Biochemist: The target is GrpE from Pseudothermotoga lettingae: MNENEKPQITEQKENQSALDQLIKEKHELLEHLRQLKAQFENYKRDSLREKEQVLKNANEYFLVKLIPVLDDMERAFEEVRRSKSYKNFYSGMEIIYKKLWKILNDEGLFKIEPKEKFDPFEHEAVERVETDEKEEYSILKILENGYKFHKKIVKPVKVQVAVRPRGENGAKTE

The starting design is a 63-residue minibinder: MTQEEMFDRFRRAMREALANGDNSAARGVLVTADALYPDDPEGLELIEELAREFLEYLREPPR

Here is the predicted structure of the unmutated complex.
């Protein structure tokens, strides 16, 4: 009996120490959550674990395909500087732009197609508009194009999204 | 789509981003949830859930 009480006292101290450890972990988690918005800028350091991918990607083959596009652009800049024909420059740049996109499409890069409804897999909502004139989660405006490499989203479409207005009492309307 | 169904899409998008090691996508999901639900109590709970999952991943990512 006395041996059980001594171990029970020790077990209570060990349980109290374990509880203290859990409380510390909970406080650390809560602190991280309170700093949620302030820490978004710190998440870009996640790219440190991706540095090895850059070193492994010998992009020489792809970059060589871009050199003629760069040469065409430099030629167009030189020509407009001498001729002052901005109409011809604009037309030349359109041709160069299409050539660039053909190279990109051949390598598997595409713009993400427009959609009517917001989807967090493909879109990033950077603006919201409270309205009841459109279905909730409708994409109201494309603010920045998104891109996919083969089937992987490499940059989401940045969009303005419709949400339901809040009423005077704070209740949602659906 | 209901708000609950959209919340489930956010959760799935976060899990897929983290499973793929796509930190940029994971951050985008979190920023979007914050932009859409800044004053919604249930939305704030979603944001907290997503943030916790992302922070735990950053501490001990899977292989």
């Amino acid at each position: 009996m006395n041996e059980n009480e001594k171990p029970q006292i020790t077990e209570q101290k060990e349980n109290q120490s374990a509880l203290d450890q859990l409380i510390k972990e909970k406080h650390e988690l809560l602190e991280h959550l309170r700093q949620l918005k302030a820490q978004f800028e710190n998440y870009k350091r996640d790219s440190l674990r991706e540095k090895e991918q850059v070193l492994k990607n010998a992009n020489e083959y792809f970059l060589v395909k871009l050199i003629p596009v760069l040469d065409d652009m430099e030629r167009a800049f030189e020509e407009v500087r001498r001729s002052k024909s901005y109409k011809n420059f604009y037309s030349g740049m359109e041709i160069i732009y299409k050539k660039l996109w053909k190279i990109l499409n051949d390598e598997g890069l595409f713009k993400i197609e427009p959609k009517e409804k917001f989807d967090p897999f493909e879109h990033e909502a950077v603006e919201r508009v409270e309205t009841d004139e459109k279905e909730e989660y409708s994409i109201l405006k494309i603010l920045e194009n998104g891109y996919k490499f083969h089937k992987k989203i490499v940059k989401p479409v940045k969009v303005q999204v419709a949400v339901r207005p809040r009423g005077e009492n704070g209740a949602k309307t659906e | 789509m209901t708000q609950e169904e959209m919340f489930d899409r956010f959760r799935r998008a976060m899990r897929e981003a983290l499973a793929n090691g796509d930190n940029s996508a994971a951050r985008g999901v979190l920023v979007t949830a914050d932009a859409l639900y800044p004053d919604d109590p249930e939305g704030l709970e979603l944001i907290e859930e997503l943030a916790r999952e992302f922070l735990e991943y950053l501490r001990e990512p899977p292989r």

How does it sit?

Structural biologist: Every structure and binding outcome here comes from computation, not experiment. Helix 1 lies against the target loop carrying Phe118, Asp119, Pro120 and Phe121. Helix 2 meets target strand residues Ala125 and Val161, and the binder loop after it reaches the target's Arg128, Tyr137 and Arg166. This design is our first template, meaning the best so far, on which each trial builds.

Biochemist: What does the first trial, Pro41→Val + Leu55→Val, do?

Structural biologist: Predicted affinity is essentially unchanged, so the template stays. Both positions are in helix 3. The pose shifts, and residue 41 grazes target Asn169 instead of Arg166, while residue 55 has no lasting contact either way.

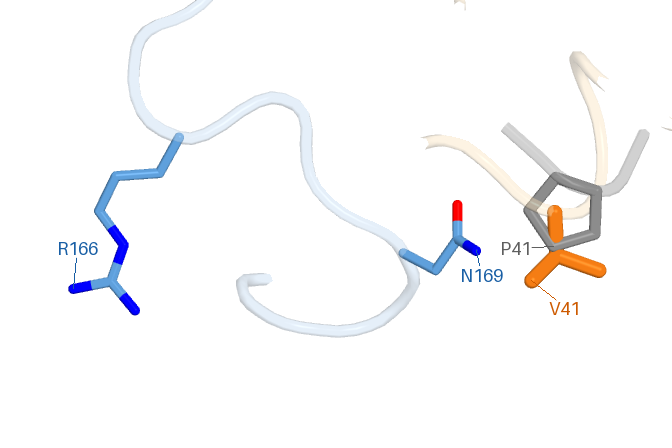
Pro41→Val near target Arg166 and Asn169, with the old side chain gray, the new one orange and target residues blue. Dashes in these pictures mark polar contacts in a single prediction; some don't hold up in repeat predictions, and the text doesn't count them.

Biochemist: And Arg9→Leu + Ala13→Leu + Ala35→Asp?

Structural biologist: That ranks lower, with no reliable pose. In the template, binder Arg9 forms a salt bridge with target Asp119, Ala13 rests against target Pro120 and Phe121, and Ala35 skims the strands. Lost charge pairing or crowding could be responsible, but this trial cannot separate them.

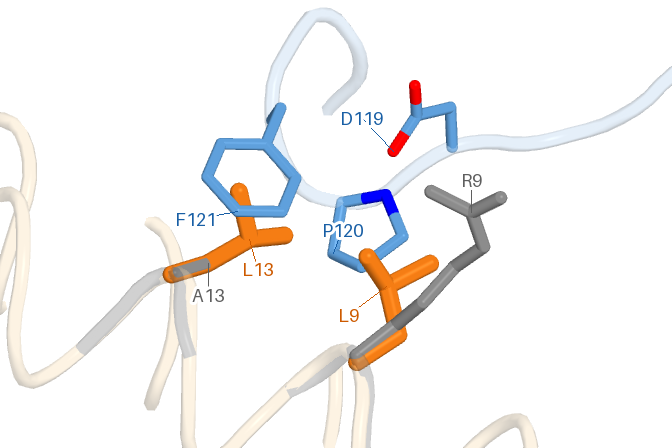
Arg9→Leu + Ala13→Leu, overlaid on the template pose, with target Asp119, Pro120 and Phe121.

Biochemist: What about Asn23→Gln + Ala51→Glu?

Structural biologist: Predicted affinity increases, and this becomes the template. Neither position, in helices 2 and 3 respectively, holds a target contact before or after. The pose shifts and binder Asp40 loses its salt bridge to target Arg166, so the contacts don't explain the gain.

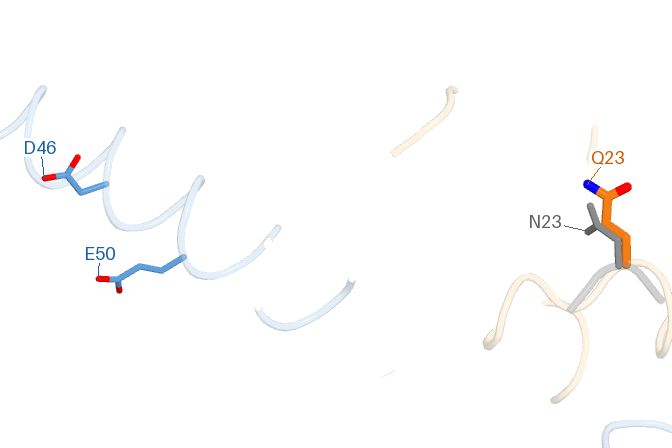
Asn23→Gln, shown with target Asp46 and Glu50.

Biochemist: How does Arg9→Leu + Arg12→Val + Ala33→Thr fare?

Structural biologist: It is predicted to be tolerated, ranking about level, and isn't kept. Leu9 gives up target Asp119 and Phe121 but retains Pro120, Val12 still meets target Phe121, and residue 33 stays out of contact. Helix 2 gains contacts with target Glu124, Val126 and Arg128, while binder Ala13 loses target Pro120 and binder Leu36 loses target Phe118. Gains and losses may cancel.

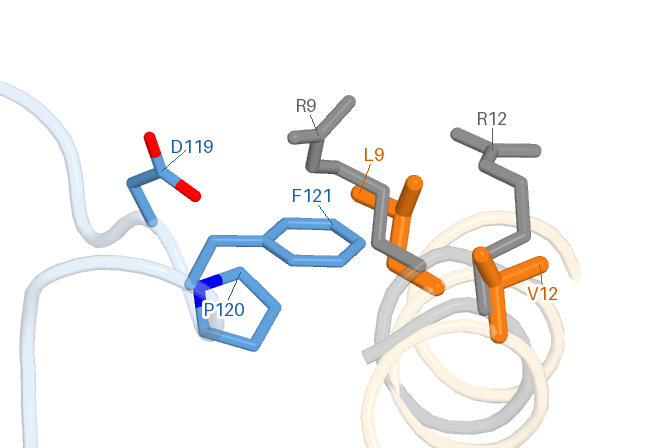
Arg9→Leu + Arg12→Val beside target Asp119, Pro120 and Phe121.

Biochemist: And Gln3→Phe alone?

Structural biologist: It is predicted to weaken binding. Early in helix 1, Gln3 only brushes target Tyr137, whereas phenylalanine lies against target Arg166 and Lys172. An exposed hydrophobic ring may suit these charged surroundings poorly, despite the added contact.

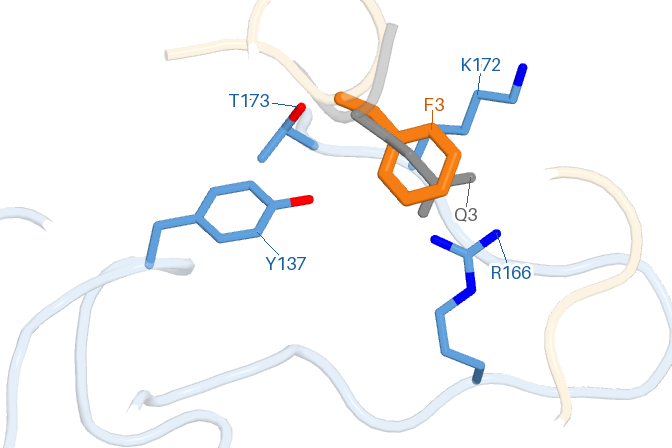
Gln3→Phe with target Tyr137, Arg166, Lys172 and Thr173.

Biochemist: What happens with Met6→Trp + Arg9→Trp + Leu36→Met?

Structural biologist: Predicted affinity decreases. In the template, Met6 nestles against target Phe118, Pro120 and Tyr137, and Leu36 against target Phe118, Ala125 and Val161. The variant sits differently, with all three substituted positions disengaged. Perhaps the tryptophans are too bulky, though no substitution is isolated.

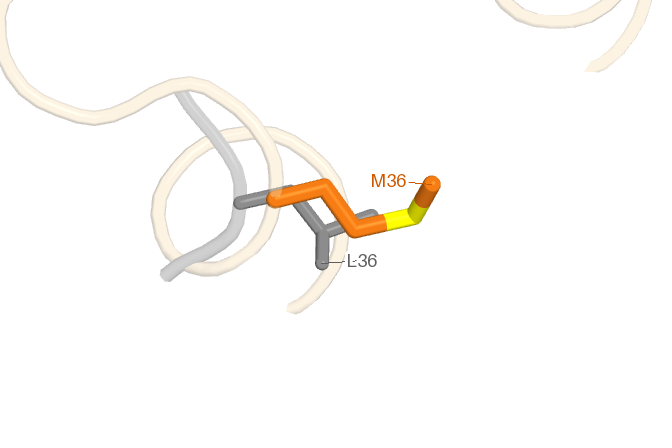
Leu36→Met, with the template overlaid on the variant's pose and no target residue close enough to draw.

Biochemist: Does Glu42→Asp matter?

Structural biologist: The ranking hardly moves, and the template stands. This helix 3 side chain shortens but keeps its charge, and neither version steadily touches the target.

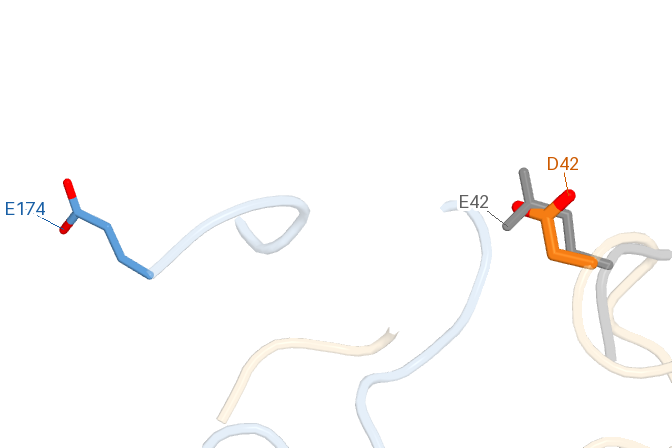
Glu42→Asp, shown with target Glu174.

Biochemist: How about Glu16→Asp + Tyr37→Val?

Structural biologist: The pair is predicted to be very damaging, and no dependable pose emerges. Binder Glu16 ordinarily leans on target Phe121, while Tyr37, in the binder loop, both packs against and hydrogen-bonds to target Tyr137. Aspartate has less reach, and valine lacks both ring and hydroxyl, so either could contribute.

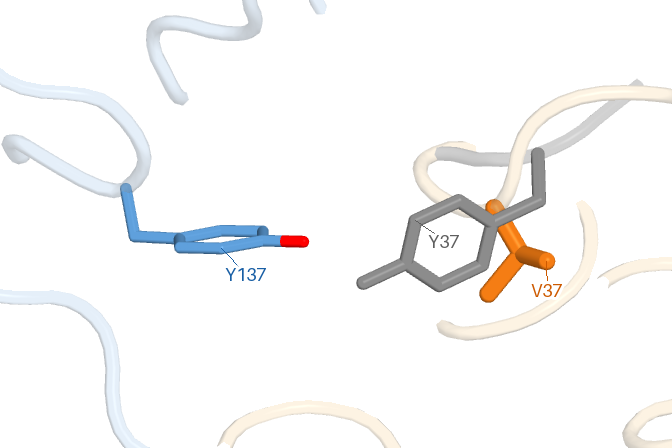
Tyr37→Val, overlaid on the template pose, beside target Tyr137.

Biochemist: And Gln3→Lys + Arg12→Val + Ala13→Leu?

Structural biologist: This ranks far lower, and the binder cannot be placed with confidence. Gln3 is peripheral in the template, but Arg12 and Ala13 both meet target Phe121, with the alanine also against target Pro120. The fit of helix 1 on that loop may be spoiled.

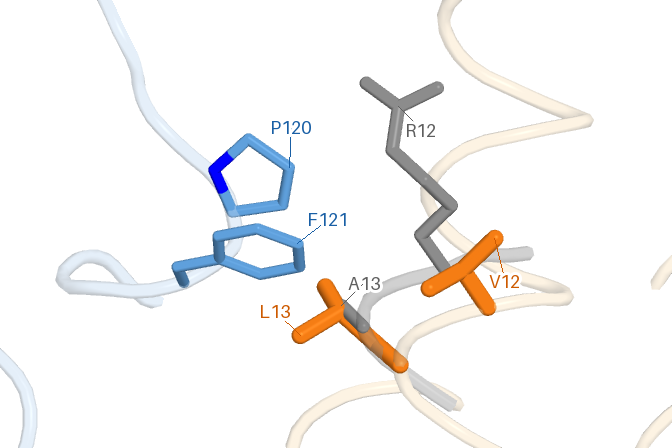
Arg12→Val + Ala13→Leu beside target Pro120 and Phe121.

Biochemist: What if it's just Arg12→Val + Ala13→Leu?

Structural biologist: Predicted affinity again decreases sharply, with no trustworthy pose, so the loss doesn't require Lys3. Val12 is tolerated in an earlier combination, whereas every variant carrying Leu13 ranks lower. I infer that target Pro120 and Phe121 leave room for alanine's methyl but not for leucine, although that substitution never appears alone.

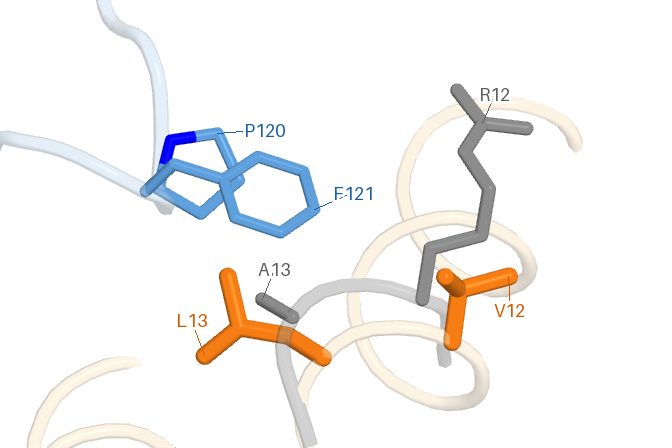
Arg12→Val + Ala13→Leu, with target Pro120 and Phe121 drawn.

Biochemist: What does Thr2→Ile + Phe10→Trp + Leu36→Phe give?

Structural biologist: It is predicted to weaken binding greatly, leaving the pose unresolved. Binder Thr2 only grazes target Tyr137, but Phe10 and Leu36 converge on target Phe118 from helices 1 and 2. Enlarging both plausibly overfills this hydrophobic patch.

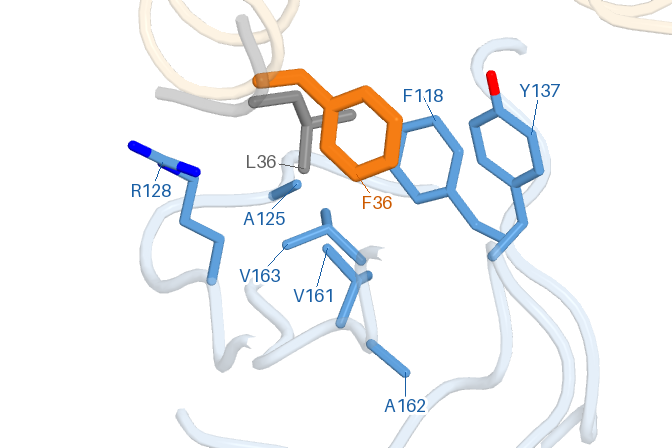
Leu36→Phe among target residues including Phe118, Ala125 and Val161.

Biochemist: And Val29→Ala + Tyr37→Arg?

Structural biologist: That variant ranks far lower and has no convincing pose. Val29, in helix 2, makes only glancing contact with target Pro120. Arginine at 37 puts a flexible, charged chain where a ring meets target Tyr137. Both trials replacing Tyr37 fare badly, suggesting that the tyrosine matters, though each includes another substitution.

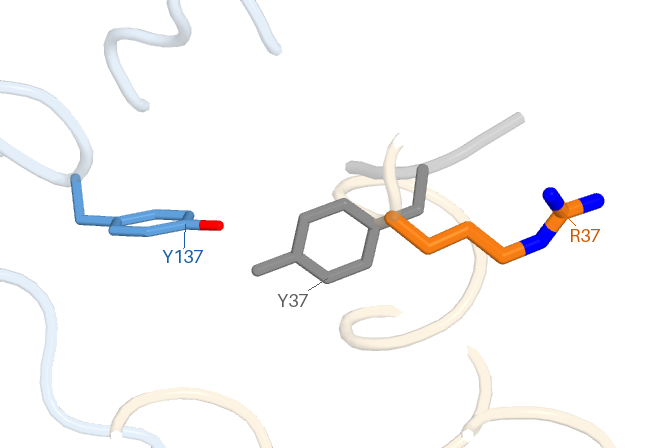
Tyr37→Arg beside target Tyr137.

Biochemist: What about Val31→Arg?

Structural biologist: It is predicted to strengthen binding and is carried into the template. From helix 2, valine scarcely reaches target Glu124, whereas the longer, positive arginine forms a salt bridge with it. Binder Leu36 also gains a backbone hydrogen bond to target Arg128. This substitution stands alone, so it earns the credit, probably through charge pairing.

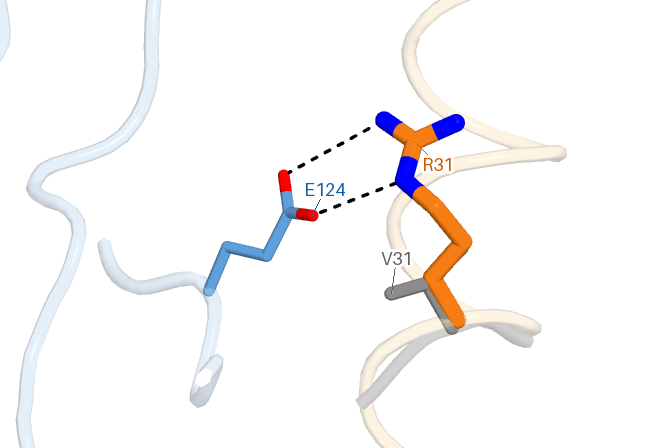
Val31→Arg beside target Glu124.

Biochemist: How does Met6→Gly do?

Structural biologist: Predicted affinity decreases steeply. Methionine's contacts with target Phe118, Pro120 and Tyr137 vanish, and the binder adopts another pose. Glycine offers no side chain and may also loosen helix 1. Together with the tryptophan variant, this suggests a site suited to a flexible, medium-sized hydrophobic residue.

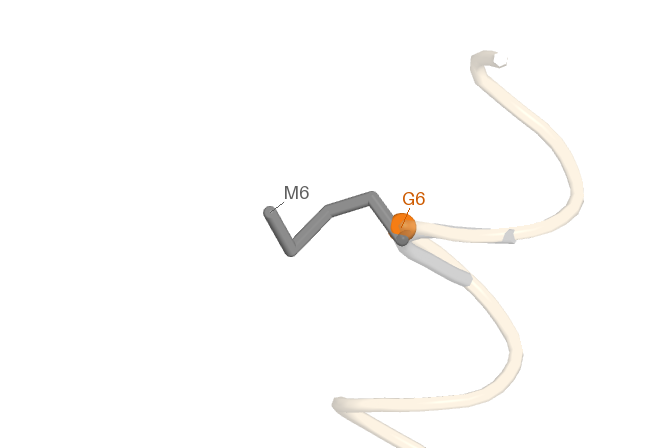
Met6→Gly, with the template overlaid on the variant's pose and no target residue within drawing range.

Biochemist: And Arg9→Met + Thr32→Val + Asp39→Gln?

Structural biologist: The combination is predicted to be damaging. The binder sits differently, with none of these positions in stable contact. Methionine cannot keep the salt bridge to target Asp119, and valine lacks the hydroxyl that probably makes Thr32's hydrogen bond to the backbone of target Ala125. Binder Asp39 only skims target Arg128 and Arg166 beforehand. Since losing Arg9 is tolerated in one earlier trial, I suspect the missing hydroxyl, without proof.

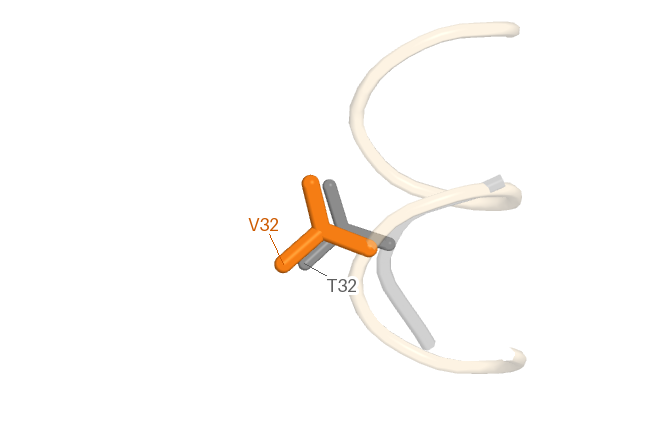
Thr32→Val, with the template overlaid on the variant's pose and no target residue near enough to show.

Biochemist: What about Phe10→Leu + Met14→Phe + Thr32→Ser?

Structural biologist: It ranks higher and becomes the template. Leu10 keeps target Pro120, and Ser32 keeps its packing and hydrogen bond with target Ala125, though both let go of target Phe118. Residue 14, in helix 1, has no lasting target contact either way. Binder Arg31 now also packs against target Glu124, and binder Ala35 against target Val126. Smaller side chains may let helix 2 settle closer, but the credit belongs to the set.

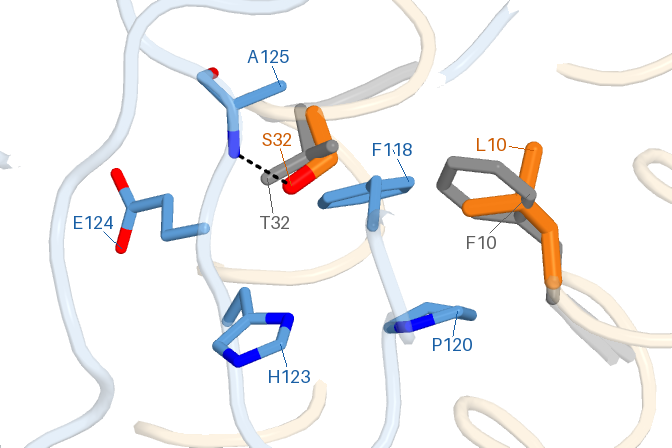
Phe10→Leu + Thr32→Ser with target Phe118, Pro120, His123, Glu124 and Ala125.

Biochemist: Which design is best overall?

Structural biologist: That latest template, carrying Phe10→Leu + Met14→Phe + Asn23→Gln + Val31→Arg + Thr32→Ser + Ala51→Glu. It ranks far higher than the start, and its interface is confidently predicted.

Its sequence is: MTQEEMFDRLRRAFREALANGDQSAARGVLRSADALYPDDPEGLELIEELEREFLEYLREPPR

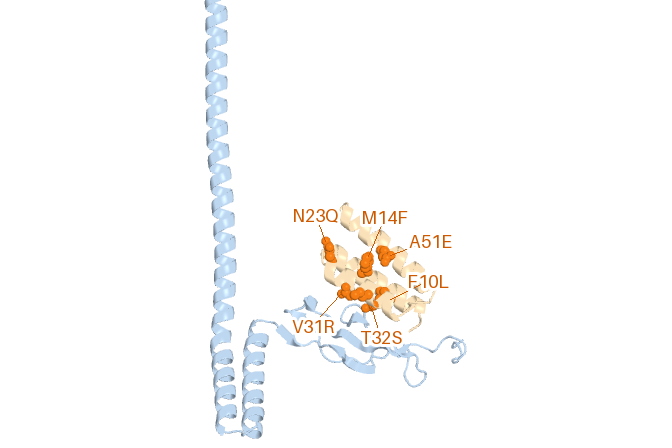
The whole final complex, with the target pale blue, the binder pale orange and side chains differing from the start as orange spheres.

Biochemist: So what does this target want from a binder?

Structural biologist: The predictions favor moderately sized hydrophobic side chains at binder positions 6, 10 and 36, covering the patch around target Phe118, Pro120 and Val161. They favor a small residue at 13 against target Pro120 and Phe121, and tyrosine at 37 against target Tyr137. On helix 2, they prefer arginine at 31 for target Glu124 and a small hydroxyl-bearing residue at 32 for the backbone of target Ala125. Binder positions 9 and 12 touch the target loop but appear more forgiving.

They argue against glycine at 6 and phenylalanine at 3. Less certainly, since the evidence comes from combinations, they also disfavor leucine at 13, larger aromatics on the hydrophobic patch, losing the hydroxyl at 32 and replacing Tyr37.